The target was an ASCH domain-containing protein from Thermoproteus. Its site spanned several strands, their neighbouring loops and a little helix, mixing hydrophobic and charged side chains.

Target sequence: MREEMGPILSFKEKYLERVLSGEKRVTIRLGALRPRFQLVYIACCGMLYGEAVITKVEYLRLRDIGEDVLREEGFGSLEEALSELRGLYPRIDLDDVVSVIRFSLIRRYEKPISINAIKRT

Starting antibody Fv: VH: QVQLVESGGGVVRPGRSLRLSCAASGFTVSFSDMNWVRQAPGKGLEWVAYIRFGGSKKYYRDSVKGRFTISRDDSKNTLYLQMNSLRTEDTAVYYCARLTLFLLFLKRPPGYSSVWGLGTTVTVSS VL: DIVMTQSPLSLSVTPGEPASISCRSSQSLRKNSDVSYLDWYLQKPGHSPQLLIYLATFRGSGVPDRFSGSGSGTEYTLKISRVEAEDVGVYYCMQRFRTPYTFGQGTKLEIK

Structure prediction before any mutation:
């Protein structure tokens, strides 16, 4: 069963500038996530930094991630990807289903805004 | 309900000033890029200016730069266009607009939509 | 300034038939992404404009699926698969790639 994904796409701070420059255009998430919306906010650290459009979502086992995706994420190998993902998902393994989410940055905000400010509107 | 209401238009002679106001409801002006777009009688749409959300950056078409000033008052949720040194070619219906939708979080339908006011008429003539 | 050129400037269409409007930009509206910063608006008679298509290909909220957008770079097309009476008005493309933002001249659509 697919789990729904809300309109926020969150990143670790170390990846944020690559996302906001348009350099990072793919992300790997645990599970078979179905986006509720094609438009998403780019978030980190309780703040929103921009907007993006989801252009493609693929579901596959982690072991089946293509070399193009690994390269785009900046991983030299599947083992490196697994190690990074275990920082977020301690029990992830190569047989787990992941979502490969491709996105295009629409705009970068001049100043980030608090997620709480958006919830009020 | 999301709404924009312009006011402040009128008939003035060249060289005079007008200030247009645009009251917003149903969304927060300071979290939206807000624009003025005008339409001369029988003509097409012409973008005039915008103020970028989250900051104070302002952008203008060349023909109004130095004469028009876009601004907002966050406490009143209102957008303004100060128009100085008016010329006959500034004659138009002026719309305030949110041309791009800020994404909605809470249970509102998602999507990109624009919000336009009904417009206010500015006539500059001798 | 980026010049937006629409064709045709006027269309007369029998209800139920398709319609197609072209928009050409003097510069690419595409940055480092798979999307182009090109929107389509409809201004119905006596009304304010309303969004139809954003980022060249995506329908705005509440817009019927008979409207579709295509194109990238400098060439864009709005298609209406079956024109209905409520589709009359003036259609504009607009670029949001670089200030000053600019509109095409408009295409007036009428029913025969």
């Amino acid at each position: 069963m697919r789990e729904e994904m809300g309109p926020i796409l969150s990143f670790k701070e170390k990846y944020l500038e690559r996302v906001l420059s348009g350099e990072k255009r793919v992300t790997i998430r645990l599970g078979a996530l179905r986006p509720r919306f094609q438009l998403v906010y780019i978030a980190c650290c309780g703040m929103l930094y921009g907007e993006a459009v989801i252009t493609k979502v693929e579901y596959l086992r982690l072991r089946d991630i293509g070399e193009d995706v690994l390269r785009e994420e900046g991983f030299g190998s599947l083992e490196e990807a697994l190690s990074e993902l275990r920082g977020l998902y301690p029990r992830i393994d190569l047989d787990d289903v992941v979502s490969v989410i491709r996105f295009s940055l629409i705009r970068r905000y001049e100043k980030p805004i608090s997620i709480n400010a958006i919830k009020r509107t | 309900q999301v709404q924009l209401v312009e006011s402040g238009g009128g008939v003035v002679r060249p060289g005079r000033s007008l200030r247009l106001s645009c009251a917003a409801s149903g969304f927060t002006v300071s979290f939206s890029d807000m624009n003025w777009v005008r339409q001369a009688p029988g003509k097409g749409l012409e973008w005039v200016a915008y103020i970028r959300f989250g900051g104070s950056k302002k952008y203008y078409r060349d023909s109004v730069k130095g004469r028009f000033t876009i601004s907002r008052d966050d406490s009143k949720n209102t957008l303004y266009l100060q128009m100085n040194s008016l010329r006959t070619e500034d004659t138009a219906v002026y719309y305030c607009a949110r041309l791009t939708l800020f994404l909605l979080f809470l249970k509102r339908p998602p999507g990109y939509s624009s919000v336009w006011g009904l417009g206010t008429t500015v006539t500059v003539s001798s | 300034d980026i010049v937006m050129t629409q064709s045709p400037l006027s269309l007369s269409v029998t209800p139920g038939e398709p319609a197609s409007i072209s928009c050409r930009s003097s510069q690419s509206l595409r940055k480092n992404s798979d999307v182009s910063y090109l929107d389509w608006y409809l201004q119905k008679p006596g009304h304010s404009p309303q969004l139809l298509i954003y980022l060249a290909t995506f329908r705005g909220s509440g817009v019927p699926d008979r409207f579709s957008g295509s194109g990238s770079g400098t060439e864009y097309t709005l298609k209406i698969s079956r024109v209905e009476a409520e589709d009359v008005g003036v259609y504009y493309c607009m670029q949001r790639f670089r200030t000053p933002y600019t509109f095409g001249q408009g295409t007036k659509l009428e029913i025969k």

All structures and binding outcomes here came from computation, and none was measured. HC and LC mark the binder's heavy and light chains, each numbered sequentially, and residues without a chain label belong to the target.

At the start, CDR-H3 lay against target F37, L39, Y41, I118 and K119, while salt bridges joined HC D33 to R107, HC K57 to E110 and LC D34 to R25. Each round changed the template, the best design so far, and was compared with it.

Round 1 tried HC F53W + LC F58Y, and predicted affinity decreased. HC F53 in CDR-H2 had rested against R107, Y109 and I113, and LC F58 in CDR-L2 against Q38 and V53. The variant could not be placed reliably, so the effect of either larger ring stayed unclear.

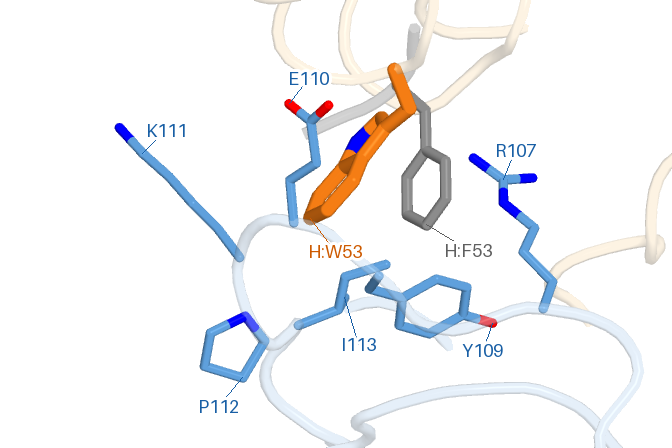
HC F53W near target R107, Y109 and I113, with the old side chain gray, the new one orange and target residues blue. Only one of the repeated predictions is pictured each time, with dashes for its possible hydrogen bonds; the text follows the consensus of the predictions, so the two can differ.

With HC L106K + LC N32S in round 2, predicted affinity decreased sharply. HC L106 in CDR-H3 had leaned on K119, and LC N32 in CDR-L1 had grazed R25. Repulsion between the new lysine and K119 was plausible, although no dependable structure emerged.

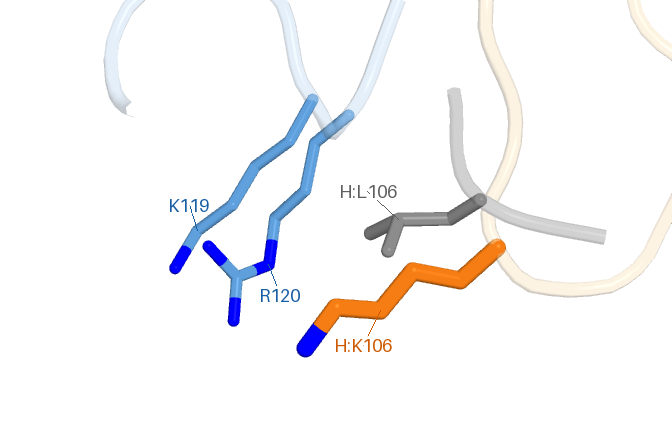
HC L106K beside target K119 and R120.

Round 3, LC D34Y alone, brought a large decrease in predicted affinity. Tyrosine removed the CDR-L1 charge that had paired with R25, and the binding mode became uncertain. The lost salt bridge was a likely cause, perhaps compounded by bulk.

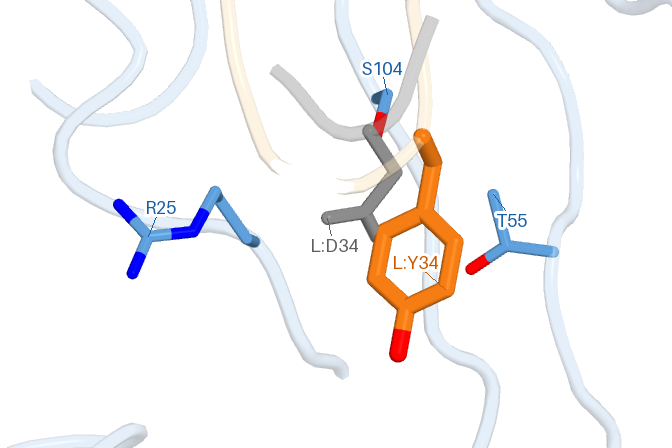
LC D34Y with target R25, T55 and S104.

Round 4 combined HC K57Y + HC F105L + LC D34G, and predicted affinity decreased steeply. The changes removed the charged partners of E110 and R25 and the CDR-H3 ring that had covered I118. No clear pose resulted, and the three losses could not be separated.

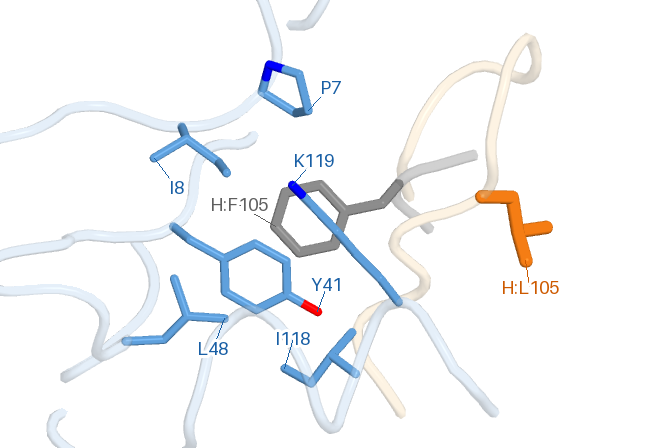
HC F105L among target P7, Y41 and I118.

In round 5, HC R52Y + LC F58Y increased predicted affinity and became the template. HC R52 in CDR-H2 had hydrogen-bonded to the R108 backbone, whereas its replacement only brushed R107, Y109 and E110. LC Y58 kept the packing against Q38 and V53, and HC F31 gained contact with T121. The local contacts did not readily explain the gain.

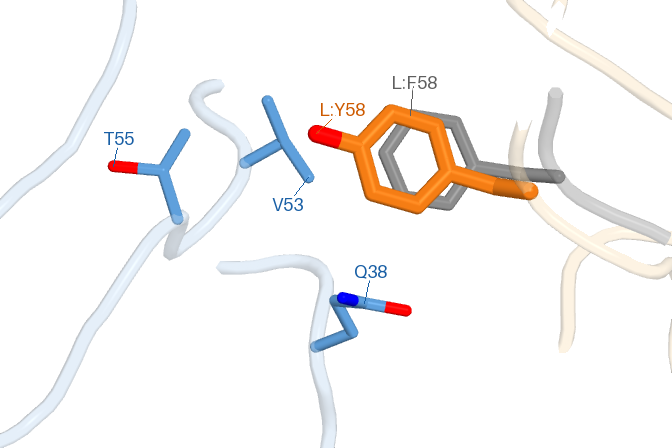
LC F58Y next to target Q38, V53 and T55.

LC V35F followed in round 6, with a large decrease in predicted affinity. This CDR-L1 valine had sat just within reach of V53, S104 and L105. Phenylalanine gave no trustworthy pose, suggesting too little room for a ring against these strands.

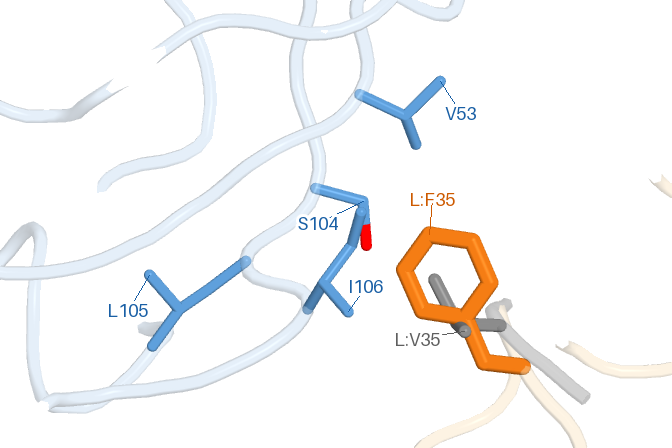
LC V35F facing target V53, S104, L105 and I106.

Round 7 introduced HC D33S + HC L103R + HC P109D, which greatly decreased predicted affinity. HC D33 in CDR-H1 had paired with R107, while in CDR-H3 the HC L103 backbone had hydrogen-bonded to Y41 and HC P109 had lain against F37. The new complex was unresolved. Losing the salt bridge or putting charges near aromatic surface could each have hurt.

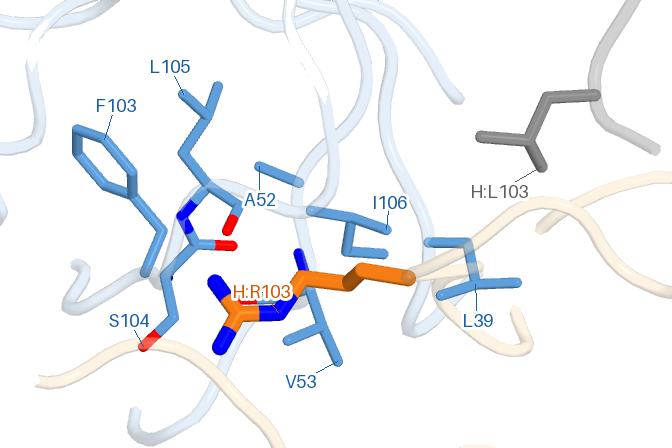
HC L103R overlaid on the template's pose, near target L39, V53 and L105.

For HC Y52W + HC F53V + HC S56Y in round 8, predicted affinity decreased. Within CDR-H2, HC W52 and HC Y56 made firmer contact than their predecessors, against Y109 and K111 respectively. However, HC V53 merely grazed I113, where phenylalanine had covered both Y109 and I113. That loss may have outweighed the additions.

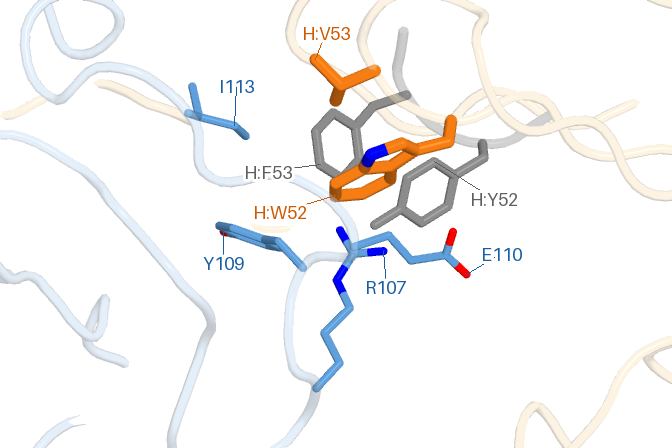
HC Y52W + HC F53V with target R107, Y109, E110 and I113.

Round 9 tested HC Y50P + HC L104F + LC Y54W, and predicted affinity decreased markedly. HC Y50 had lightly touched R107, HC L104 had met Y41 through packing and a backbone hydrogen bond, and framework LC Y54 had rested on L39. Without a credible new pose, distortion of CDR-H2 by proline and crowding by the larger side chains remained guesses.

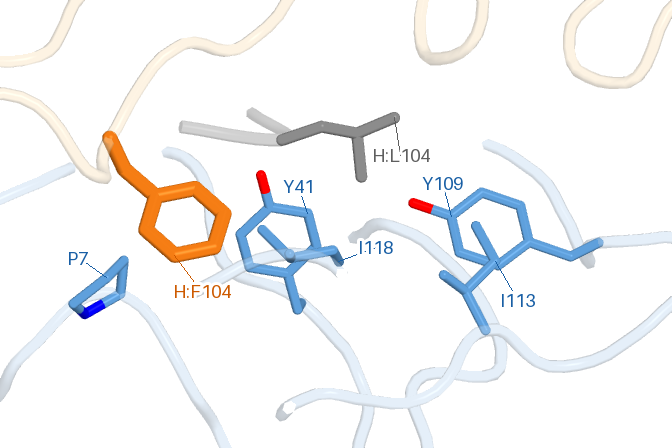
HC L104F superimposed on the template's pose, near target P7, Y41 and I118.

HC K107W + LC D34S + LC Y58Q, in round 10, produced a steep decrease in predicted affinity. In the template, HC K107 of CDR-H3 had contacted K119, LC D34 had hydrogen-bonded to S104, and LC Y58 had covered Q38 and V53. The variant's placement was uncertain. The result fitted a need for LC D34 without isolating it.

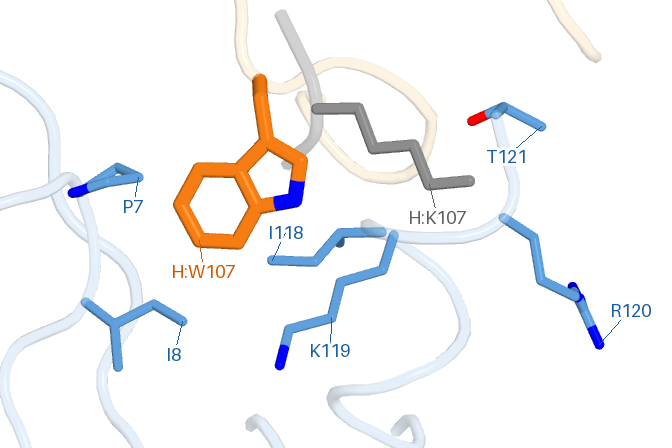
HC K107W near target I118, K119, R120 and T121.

Round 11 made the single change HC F53M, and predicted affinity increased. Methionine lay against Y109 and I113 just as phenylalanine had, so its flexible chain may simply have fitted this hydrophobic patch better than a rigid ring. It entered the template.

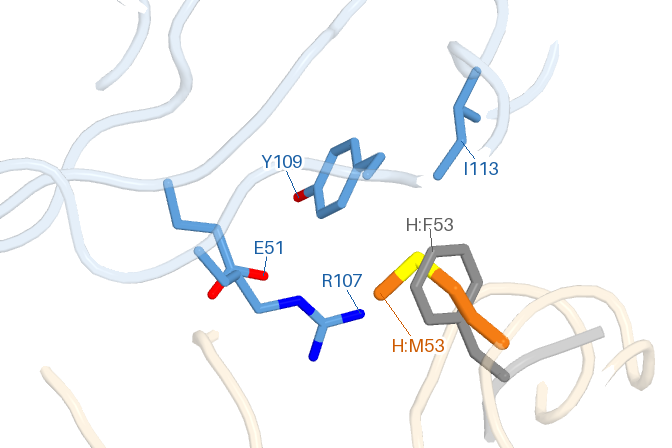
HC F53M beside target R107, Y109 and I113.

In round 12, HC P110I left predicted affinity essentially unchanged. The CDR-H3 proline had rested on F37, whereas isoleucine found no lasting partner, suggesting that this contact contributed little. The template kept proline.

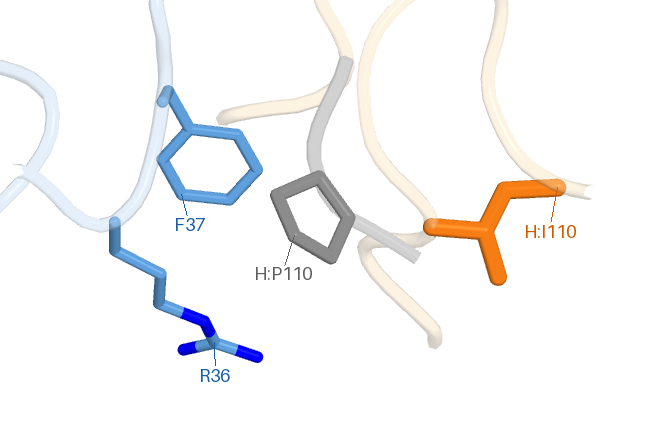
HC P110I with target R36 and F37.

Round 13 paired HC P109G + HC P110Q, and predicted affinity stayed about level. HC position 109 had no stable contact before or after, and HC position 110 lost F37. Elsewhere, the HC L104 backbone bonded to Y41, HC K107 met T121 and LC V35 met I106, possibly in compensation. Neither change was retained.

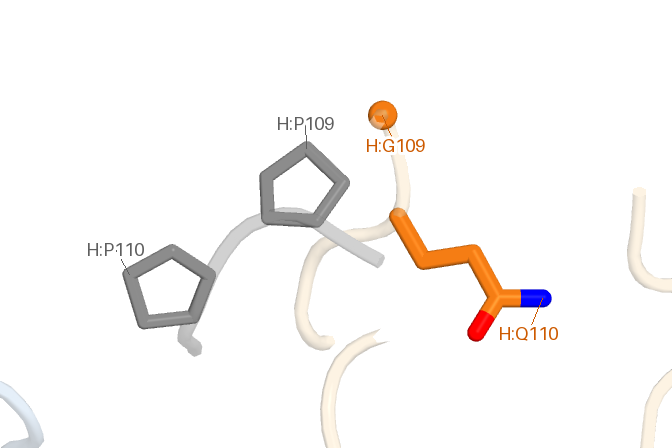
HC P109G + HC P110Q, with the old binder laid onto the new pose and no target residue near enough to draw.

After HC M53V in round 14, predicted affinity decreased. Valine held on to Y109 but lost I113. As round 8 had hinted, a short, branched side chain seemed unable to span both, and methionine stayed.

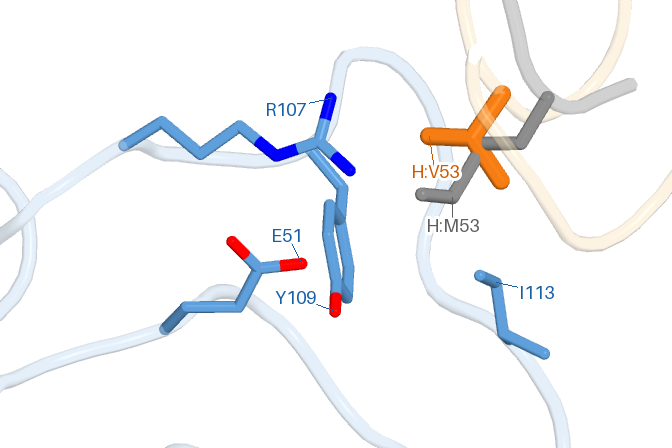
HC M53V near target R107, Y109 and I113.

Round 15 applied HC D33K + HC L106I + LC D34K, which strongly decreased predicted affinity. HC L106 had only skimmed T121, but HC D33 had paired with R107, and LC D34 had engaged R25 and S104. No reliable complex emerged, most plausibly because both charge reversals set lysine against arginine.

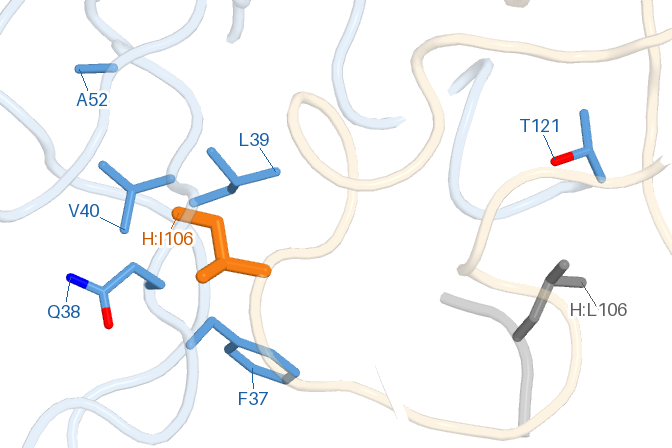
HC L106I placed on the template's pose, near target F37, L39 and T121.

With HC D33N alone in round 16, predicted affinity decreased sharply. Asparagine kept roughly the shape of aspartate but could not form its salt bridge with R107, and the pose became doubtful. This pointed to the negative charge itself as important.

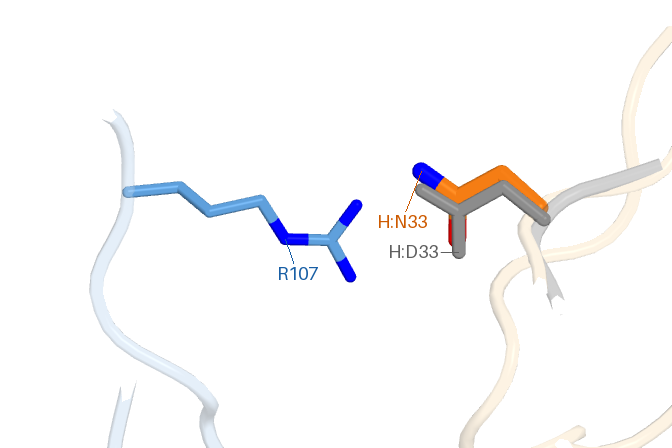
HC D33N overlaid on the template's pose, beside target R107.

Round 17 brought together HC F31Y + HC G54D + HC L104A, and predicted affinity increased. In CDR-H1, HC Y31 kept the packing on I113 and A117 but gave up I118 and T121. HC D54 in CDR-H2 just reached K111, where glycine had made no stable contact, perhaps adding a weak charge attraction. HC A104 only brushed Y41 and I118, whereas leucine had pressed against P7 and Y41. All three were kept, though none could be credited alone.

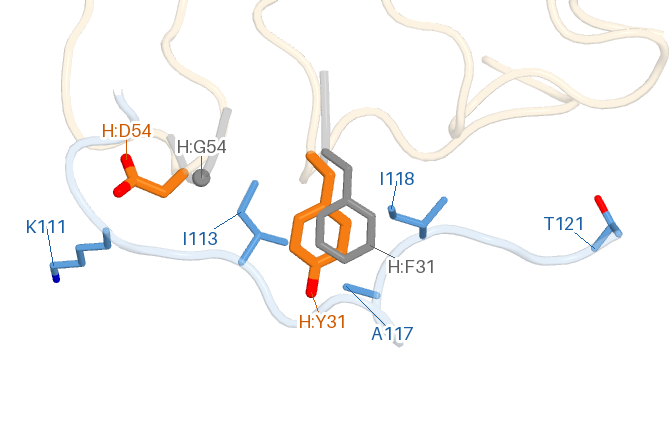
HC F31Y + HC G54D with target K111, I113, A117, I118 and T121.

The round 17 variant was the best overall: VH: QVQLVESGGGVVRPGRSLRLSCAASGFTVSYSDMNWVRQAPGKGLEWVAYIYMDGSKKYYRDSVKGRFTISRDDSKNTLYLQMNSLRTEDTAVYYCARLTLFLAFLKRPPGYSSVWGLGTTVTVSS VL: DIVMTQSPLSLSVTPGEPASISCRSSQSLRKNSDVSYLDWYLQKPGHSPQLLIYLATYRGSGVPDRFSGSGSGTEYTLKISRVEAEDVGVYYCMQRFRTPYTFGQGTKLEIK

It carried HC F31Y + HC R52Y + HC F53M + HC G54D + HC L104A + LC F58Y. Its predicted affinity was far above that of the start, and its interface was modelled with moderate confidence.

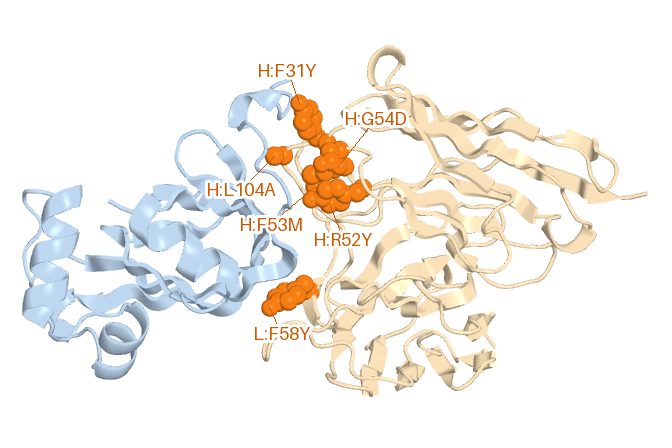
The whole final complex, with the target pale blue, the binder pale orange and side chains differing from the start as orange spheres.

Taken together, the predictions favored aspartates at HC 33 and LC 34, facing target R107 and R25, and a flexible hydrophobic side chain at HC 53 long enough to span Y109 and I113. The preferred design also set HC Y31 against I113 and A117, HC Y52 and HC K57 against E110, and HC F102 and HC F105 around Y41. LC Y37, LC Y54, LC L55 and LC Y58 covered the strand surface at I106, L39, Q38 and V53. These supporting positions were never changed singly, so their separate worth remained uncertain, while HC 109 and HC 110 tolerated some replacement. The predictions argued against neutralizing or reversing either aspartate, shortening HC 53 to valine, or placing a bulky ring at LC 35.